Scientist: The site's most distinctive residue is an aspartate ending a run of three acidic residues in a loop. It belongs to our target, a bacterial Wzt C-terminal domain-containing protein: MDIQIAALCDAATDSHGKLNILGTFDTINAGQLPAVHPQCSIALRLVFNKMEEGHKELKLTFVDEDGKLVMPSIDIPVDVQVPDDTSFISRNFIINIQQLRFERAGHFGIDIALAGHHVGSIPLLVRHTAAAQPPQDA

The binder starts as this nanobody: QVQLVESGGGLVRTGGSLRLSCAASGSISSIYVTKWYRQAPGLQREWIATITSFNLVYYASSVEGRFTGSRENEETVYLYLNNLEPEDTAVYYCEVRDPLTAETYWGQGTQVTVSS

Predicted starting complex, target first:
Amino acid sequence: MDIQIAALCDAATDSHGKLNILGTFDTINAGQLPAVHPQCSIALRLVFNKMEEGHKELKLTFVDEDGKLVMPSIDIPVDVQVPDDTSFISRNFIINIQQLRFERAGHFGIDIALAGHHVGSIPLLVRHTAAAQPPQDA
Amino acid sequence: QVQLVESGGGLVRTGGSLRLSCAASGSISSIYVTKWYRQAPGLQREWIATITSFNLVYYASSVEGRFTGSRENEETVYLYLNNLEPEDTAVYYCEVRDPLTAETYWGQGTQVTVSS
């Protein structure tokens, strides 16, 4: 199995097996903490060969730099069937996240596991950007 | 039950190298973040490195450029100690947190001694 695409993005859609991705990002700049990111998506495209047919579980685990969950783990059952006339099949996964909450700035990550084994990851930096107000005349 | 075992410590001359390992056993199915600490006699435990499953490894300024961390697999993490100095003499510990239970686990430590 190969990960062809793994990204955080503003939005993603699947058009007849074509994965559309809008606005990939790896950093959130927050003016206040705790911060809430209203909407984003995880977009994945996995490629399976004929030796990989069968039922599998895809698990996404979103953790902070201390190893604590940011949100509950996402478990997705996957049934891989590779047609006789091809040597591979591609599968797209789109996970929409609303109201993603961060208690602190720092490094975060999404661990990607298939059938209980780590296969890839998506990093995220949450940065606290305190804007200094310009001096004001008293 | 989860057990963490550090190994790879020993006596080495100034400028030498060691490879430390942190291995988990028991009920932890995956390690996402491992932290390395050290404690010299009479001093407080000092954070020195964080190794993640999401392609980030970062170090305290005191060891950056000399120490390198890597994840071997879901149960084992390495810390490579290069260009060792006598001030690196300490007991080295790894810390792992279970993401589901939020429980923190520590190993028993491995002694690193750097001679002049």

Numbering is sequential along each chain, with no antibody scheme. How do the two meet?

Colleague: That aspartate, target D66, forms a salt bridge with binder K35. Nearby, binder F54 lies against target strand residues V63, F108 and G109. All structures and binding effects here are computed rather than measured.

Scientist: Binder R97, in CDR3, only grazes target D66 and G67. What does R97G do?

Colleague: It ranks lower, and the mutant cannot be placed reliably on the target. Such faint contacts hardly explain that, though losing a positive charge beside an acidic loop may matter.

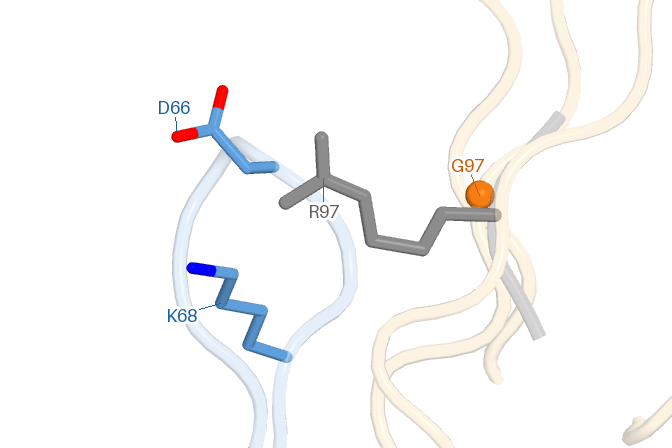
R97G is overlaid on the parent's pose near target D66 and K68, with the old side chain gray, the new residue orange and target residues blue. Dashes in these pictures mark polar contacts in a single prediction; the description keeps to bonds found in a majority of the models.

Scientist: K35H+L56S changes the CDR1 lysine paired with target D66 and a CDR2 leucine resting on target H107. How does it fare?

Colleague: The calculation disfavors it and settles on no dependable pose. Histidine is shorter than lysine and mostly neutral, so the salt bridge is probably lost, but either mutation could be responsible.

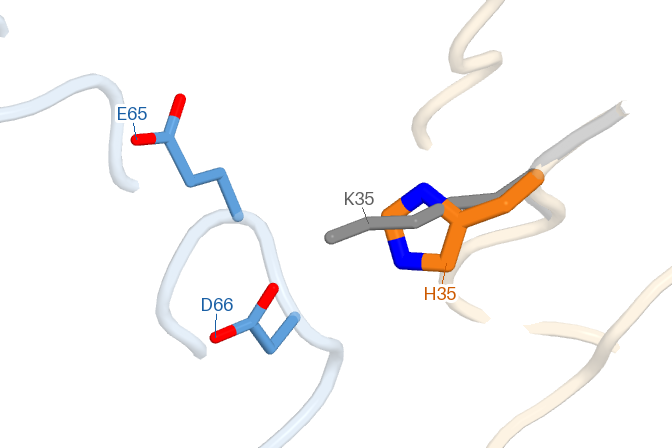
K35H is overlaid on the parent's pose beside target E65 and D66.

Scientist: What about R97Y, putting an aromatic ring where arginine brushes target D66 and G67?

Colleague: Predicted affinity falls, and the binding geometry is uncertain. Bulk alone apparently cannot replace arginine.

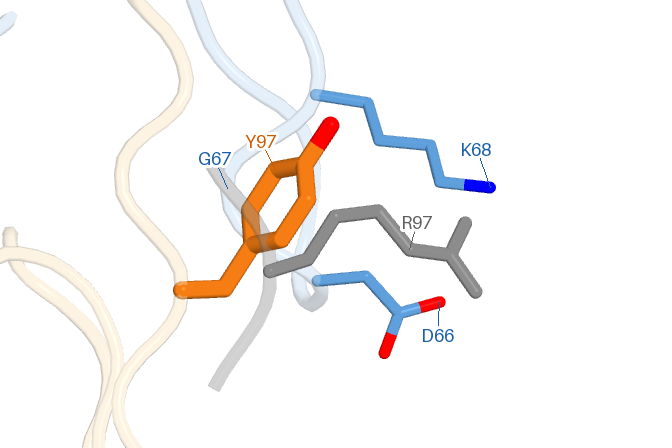
R97Y is shown with target D66, G67 and K68.

Scientist: And L56E, at the leucine touching target H107?

Colleague: That is computed to be unfavorable, with no trustworthy pose to inspect. Glutamate plausibly gives up hydrophobic packing while bringing negative charge toward an already acidic site.

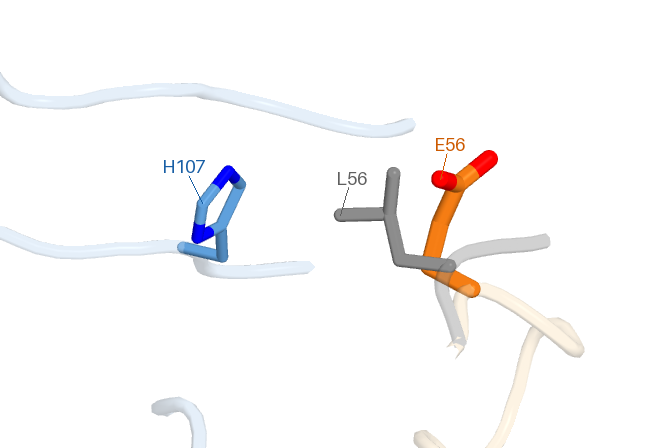
L56E is overlaid on the parent's pose next to target H107.

Scientist: Binder Y32 in CDR1 contacts target T61, V63 and D111, while P99 in CDR3 meets target L69. What happens with Y32N+P99G?

Colleague: This mutant is expected to be a weaker binder, so the starting design remains the parent sequence. Its placement is unresolved. Losing the aromatic surface or loosening CDR3 could each contribute.

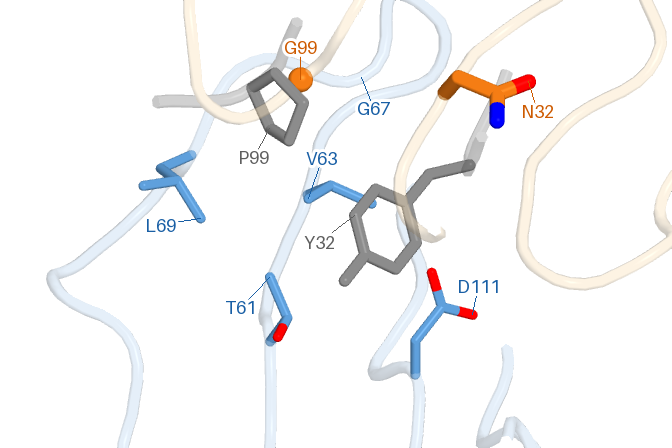
Y32N+P99G is shown with target T61, V63, G67, L69 and D111.

Scientist: Binder I31, in CDR1, has no consistent target contact. What comes of I31H?

Colleague: It ranks higher and becomes the parent sequence. H31 rests against target D111, which may suit a polar ring better than a branched hydrocarbon. Binder S30, T52 and F54 gain contacts with target H117, E65 and D64, respectively. Meanwhile, binder Y32 leaves target T61 and D111, and binder V33 leaves target E65, so the benefit may reflect a broader adjustment.

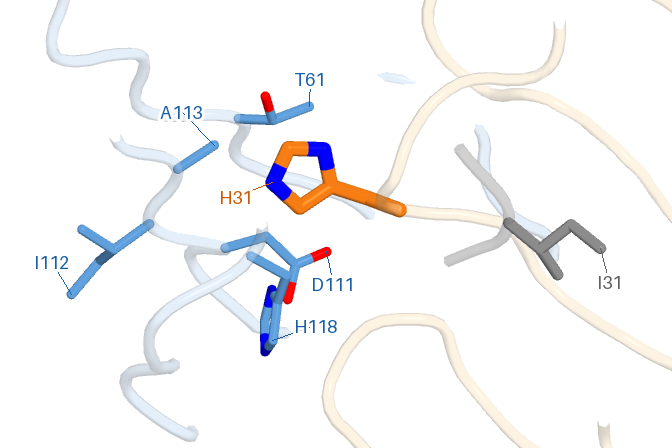
I31H is shown among target T61, D111, I112, A113 and H118.

Scientist: Binder R97 now hydrogen-bonds to the backbone of target G67, and its CDR3 neighbor L100 leans on target K59. How does R97D+L100E compare?

Colleague: Predicted affinity falls sharply, and no convincing pose emerges. Although glutamate could in principle pair with target K59, the mutant loses the arginine and adds two acids, probably repelling the acidic loop. Their separate effects are unknown.

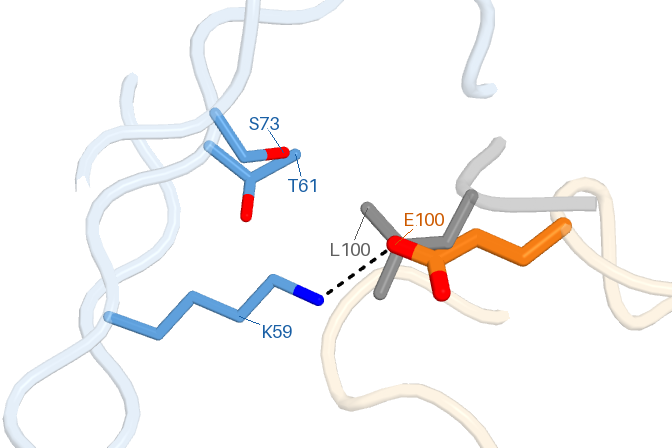
L100E is shown with target K59, T61 and S73.

Scientist: What if H31A trims the histidine lying against target D111 to a methyl group?

Colleague: The calculation favors it, and A31 is carried forward. Alanine touches both T61 and D111 on the target. Binder S30 and N55 gain hydrogen bonds to target D111 and S121, respectively, and binder P99 regains target L69, while the contacts that binder S30, T52 and F54 acquired with histidine disappear. The ring is evidently dispensable, and a small side chain may let CDR1 settle against the strands.

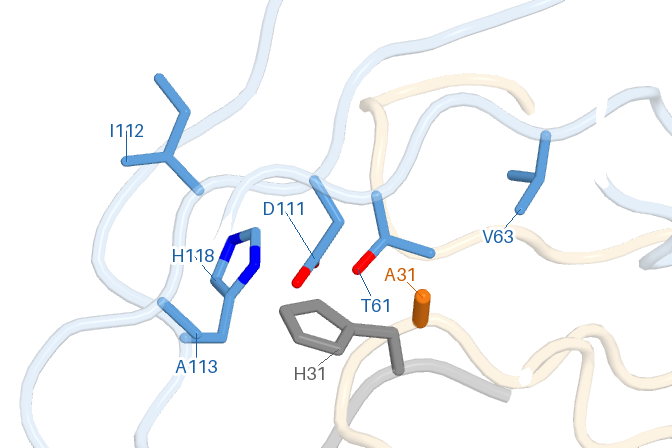
H31A is shown among target T61, V63, D111, I112, A113 and H118.

Scientist: Binder D98, in CDR3, scarcely reaches target G67. What does neutralizing it with D98N do?

Colleague: The mutant ranks far lower and has no well-defined pose. The contacts don't explain this. Perhaps the aspartate supports the shape of CDR3 itself.

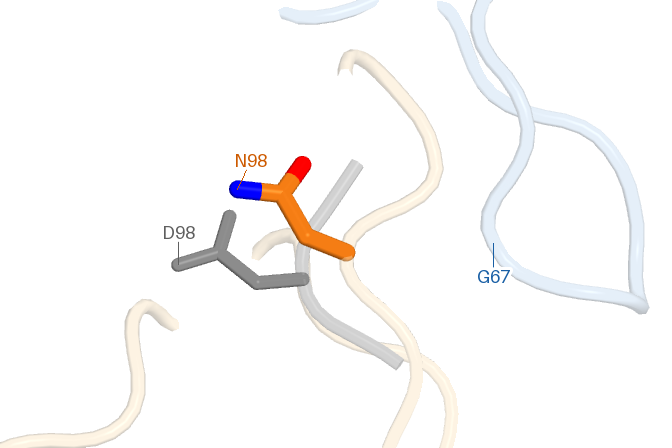
D98N is overlaid on the parent's pose near target G67.

Scientist: In CDR2, Y58 currently sits against target E65. How about Y58K?

Colleague: Predicted affinity rises, and K58 joins the parent sequence. It forms a salt bridge with target E65, so complementary charge is the likely reason. Binder L56 also reaches that glutamate, and framework E74 meets target H118, although binder N55 loses its hydrogen bond to target S121.

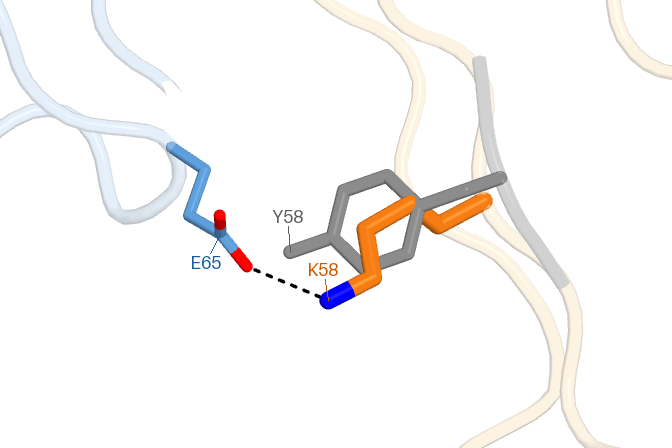
Y58K is shown beside target E65.

Scientist: Binder F54 covers target V63, F108 and G109, and binder L56 touches target E65 and H107. What is the result of F54Y+L56F?

Colleague: The pair is computed to be favorable, and both mutations are kept. Y54 retains the ring's contacts, adds target H107, and hydrogen-bonds to the target backbone at D64, E65 and H107. F56 keeps the leucine's partners. Tyrosine seems well suited to a patch offering both nonpolar surface and backbone polar groups, but neither mutation can be credited alone.

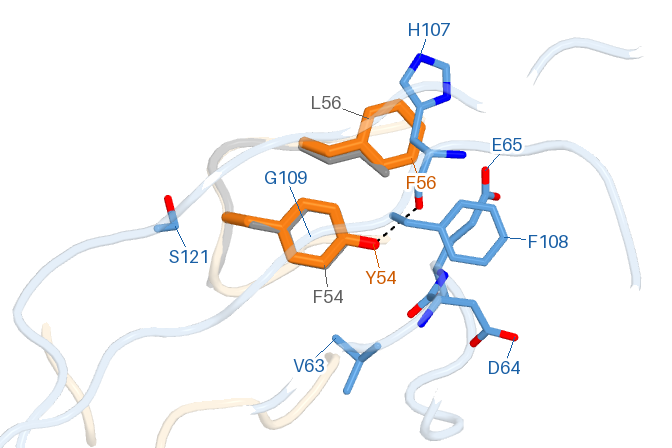
F54Y+L56F is shown with target V63, D64, E65, H107, F108, G109 and S121.

Scientist: In CDR1, S30 hydrogen-bonds to target D111 and touches H118, while V33 lies against target D66 and G67. Where does S30F+V33I land?

Colleague: It is expected to be a much weaker binder. F30 finds no lasting contact. I33 adds target E65 to valine's partners, but binder Y54 loses its hydrogen bonds to the target backbone at D64 and E65. Removing the serine hydroxyl, crowding the loop, or both could account for it.

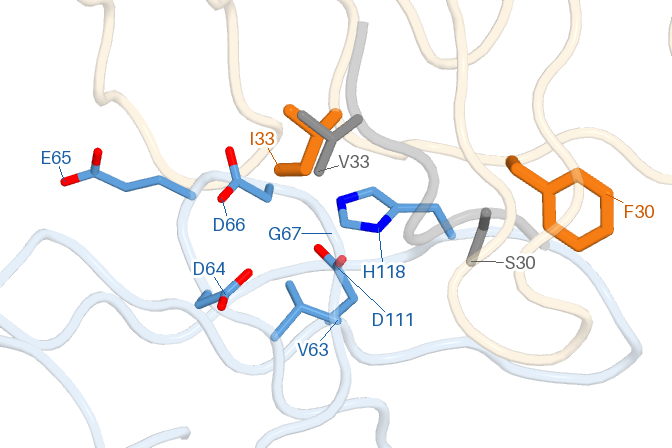
S30F+V33I is shown with target V63, D64, E65, D66, G67, D111 and H118.

Scientist: L100I moves the branch point of the side chain touching target K59. Does that matter?

Colleague: Predicted affinity is essentially unchanged, so the parent sequence keeps leucine. I100 only skims target T61, L69 and S73, suggesting that the contact with K59 contributes little.

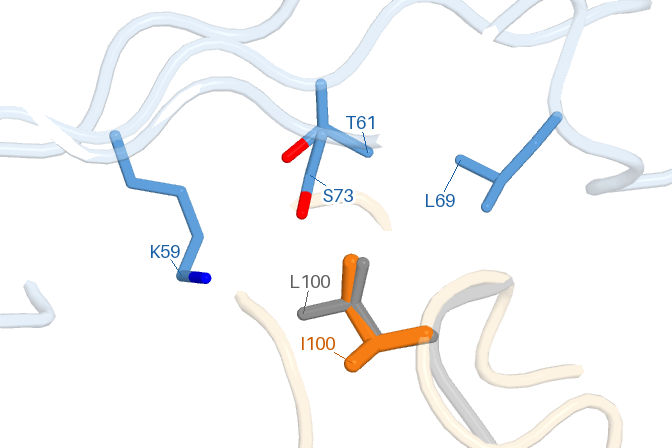
L100I is shown with target K59, T61, L69 and S73.

Scientist: And V33Q, replacing the valine against target D66 and G67 with a longer, polar residue?

Colleague: It is disfavored by the calculation. Q33 touches target G67 and hydrogen-bonds to the backbone there and at D64, and binder R97 gains a bond to the backbone of target D66. However, position 33 no longer packs against D66, and binder P99 loses target L69. The new bonds may not repay the lost packing and the cost of burying an amide.

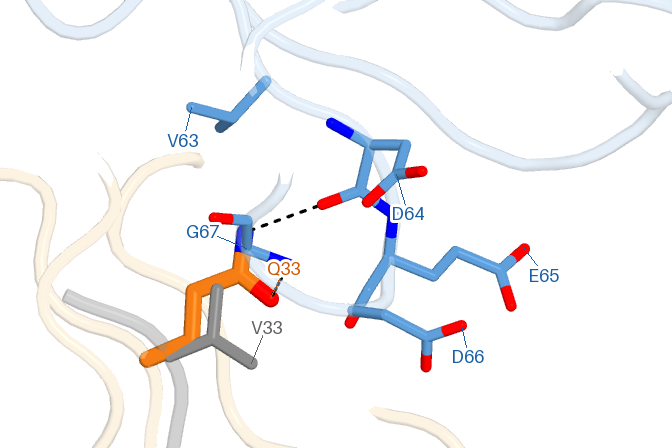
V33Q is shown with target V63, D64, E65, D66 and G67.

Scientist: Binder R97 still rests on target G67 and bonds to its backbone. What about the neutral, polar R97Q?

Colleague: It ranks lower. Q97 stays against G67 but loses the hydrogen bond. Arginine's reach and positive charge probably matter, which fits every replacement at this position.

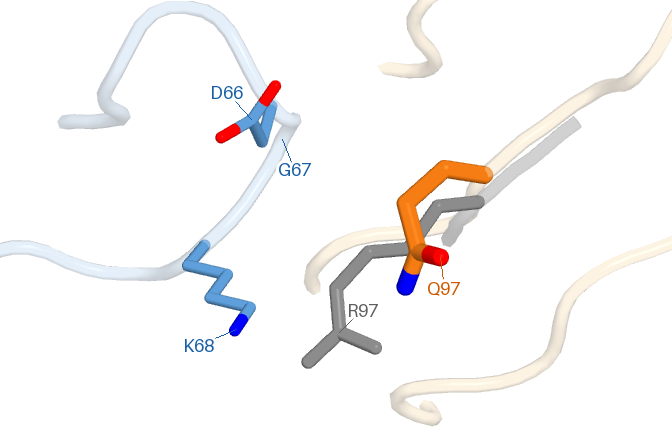
R97Q is shown with target D66, G67 and K68.

Scientist: Which design comes out best overall?

Colleague: The one carrying I31A+F54Y+L56F+Y58K, which ranks far above the start and has a confidently predicted interface: QVQLVESGGGLVRTGGSLRLSCAASGSISSAYVTKWYRQAPGLQREWIATITSYNFVKYASSVEGRFTGSRENEETVYLYLNNLEPEDTAVYYCEVRDPLTAETYWGQGTQVTVSS

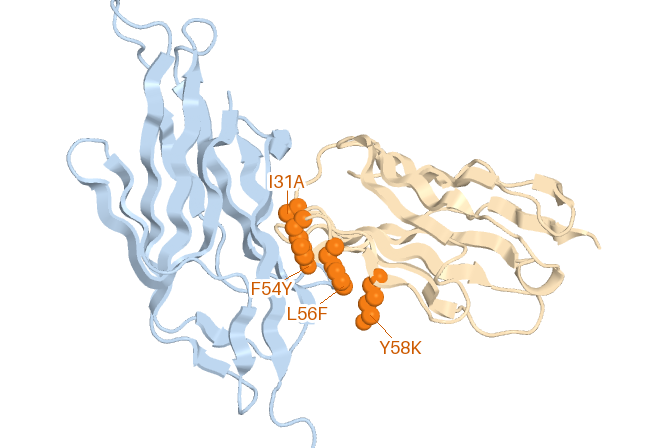
The final complex shows the target in pale blue and the binder in pale orange, with side chains that differ from the start as orange spheres.

Scientist: So what does this target want from a binder?

Colleague: The predictions favor positive side chains around its acidic loop: binder K35 at target D66, K58 at target E65, and R97 at the backbone of target G67. They favor the aromatic pair Y54 and F56 near target H107, with tyrosine linking the strands to the loop backbone. In CDR1 they prefer compact residues, with A31 against the strands and V33 against the loop. Binder S30 and S53 supply hydrogen bonds to target D111, framework E74 engages target H117 and H118, and P99 covers target V63, G67 and L69.

They argue against an acid at binder position 56, acids at 97 and 100 together, and enlarging 33, alone or with 30. They also favor keeping R97 and D98, even though the aspartate hardly meets the target.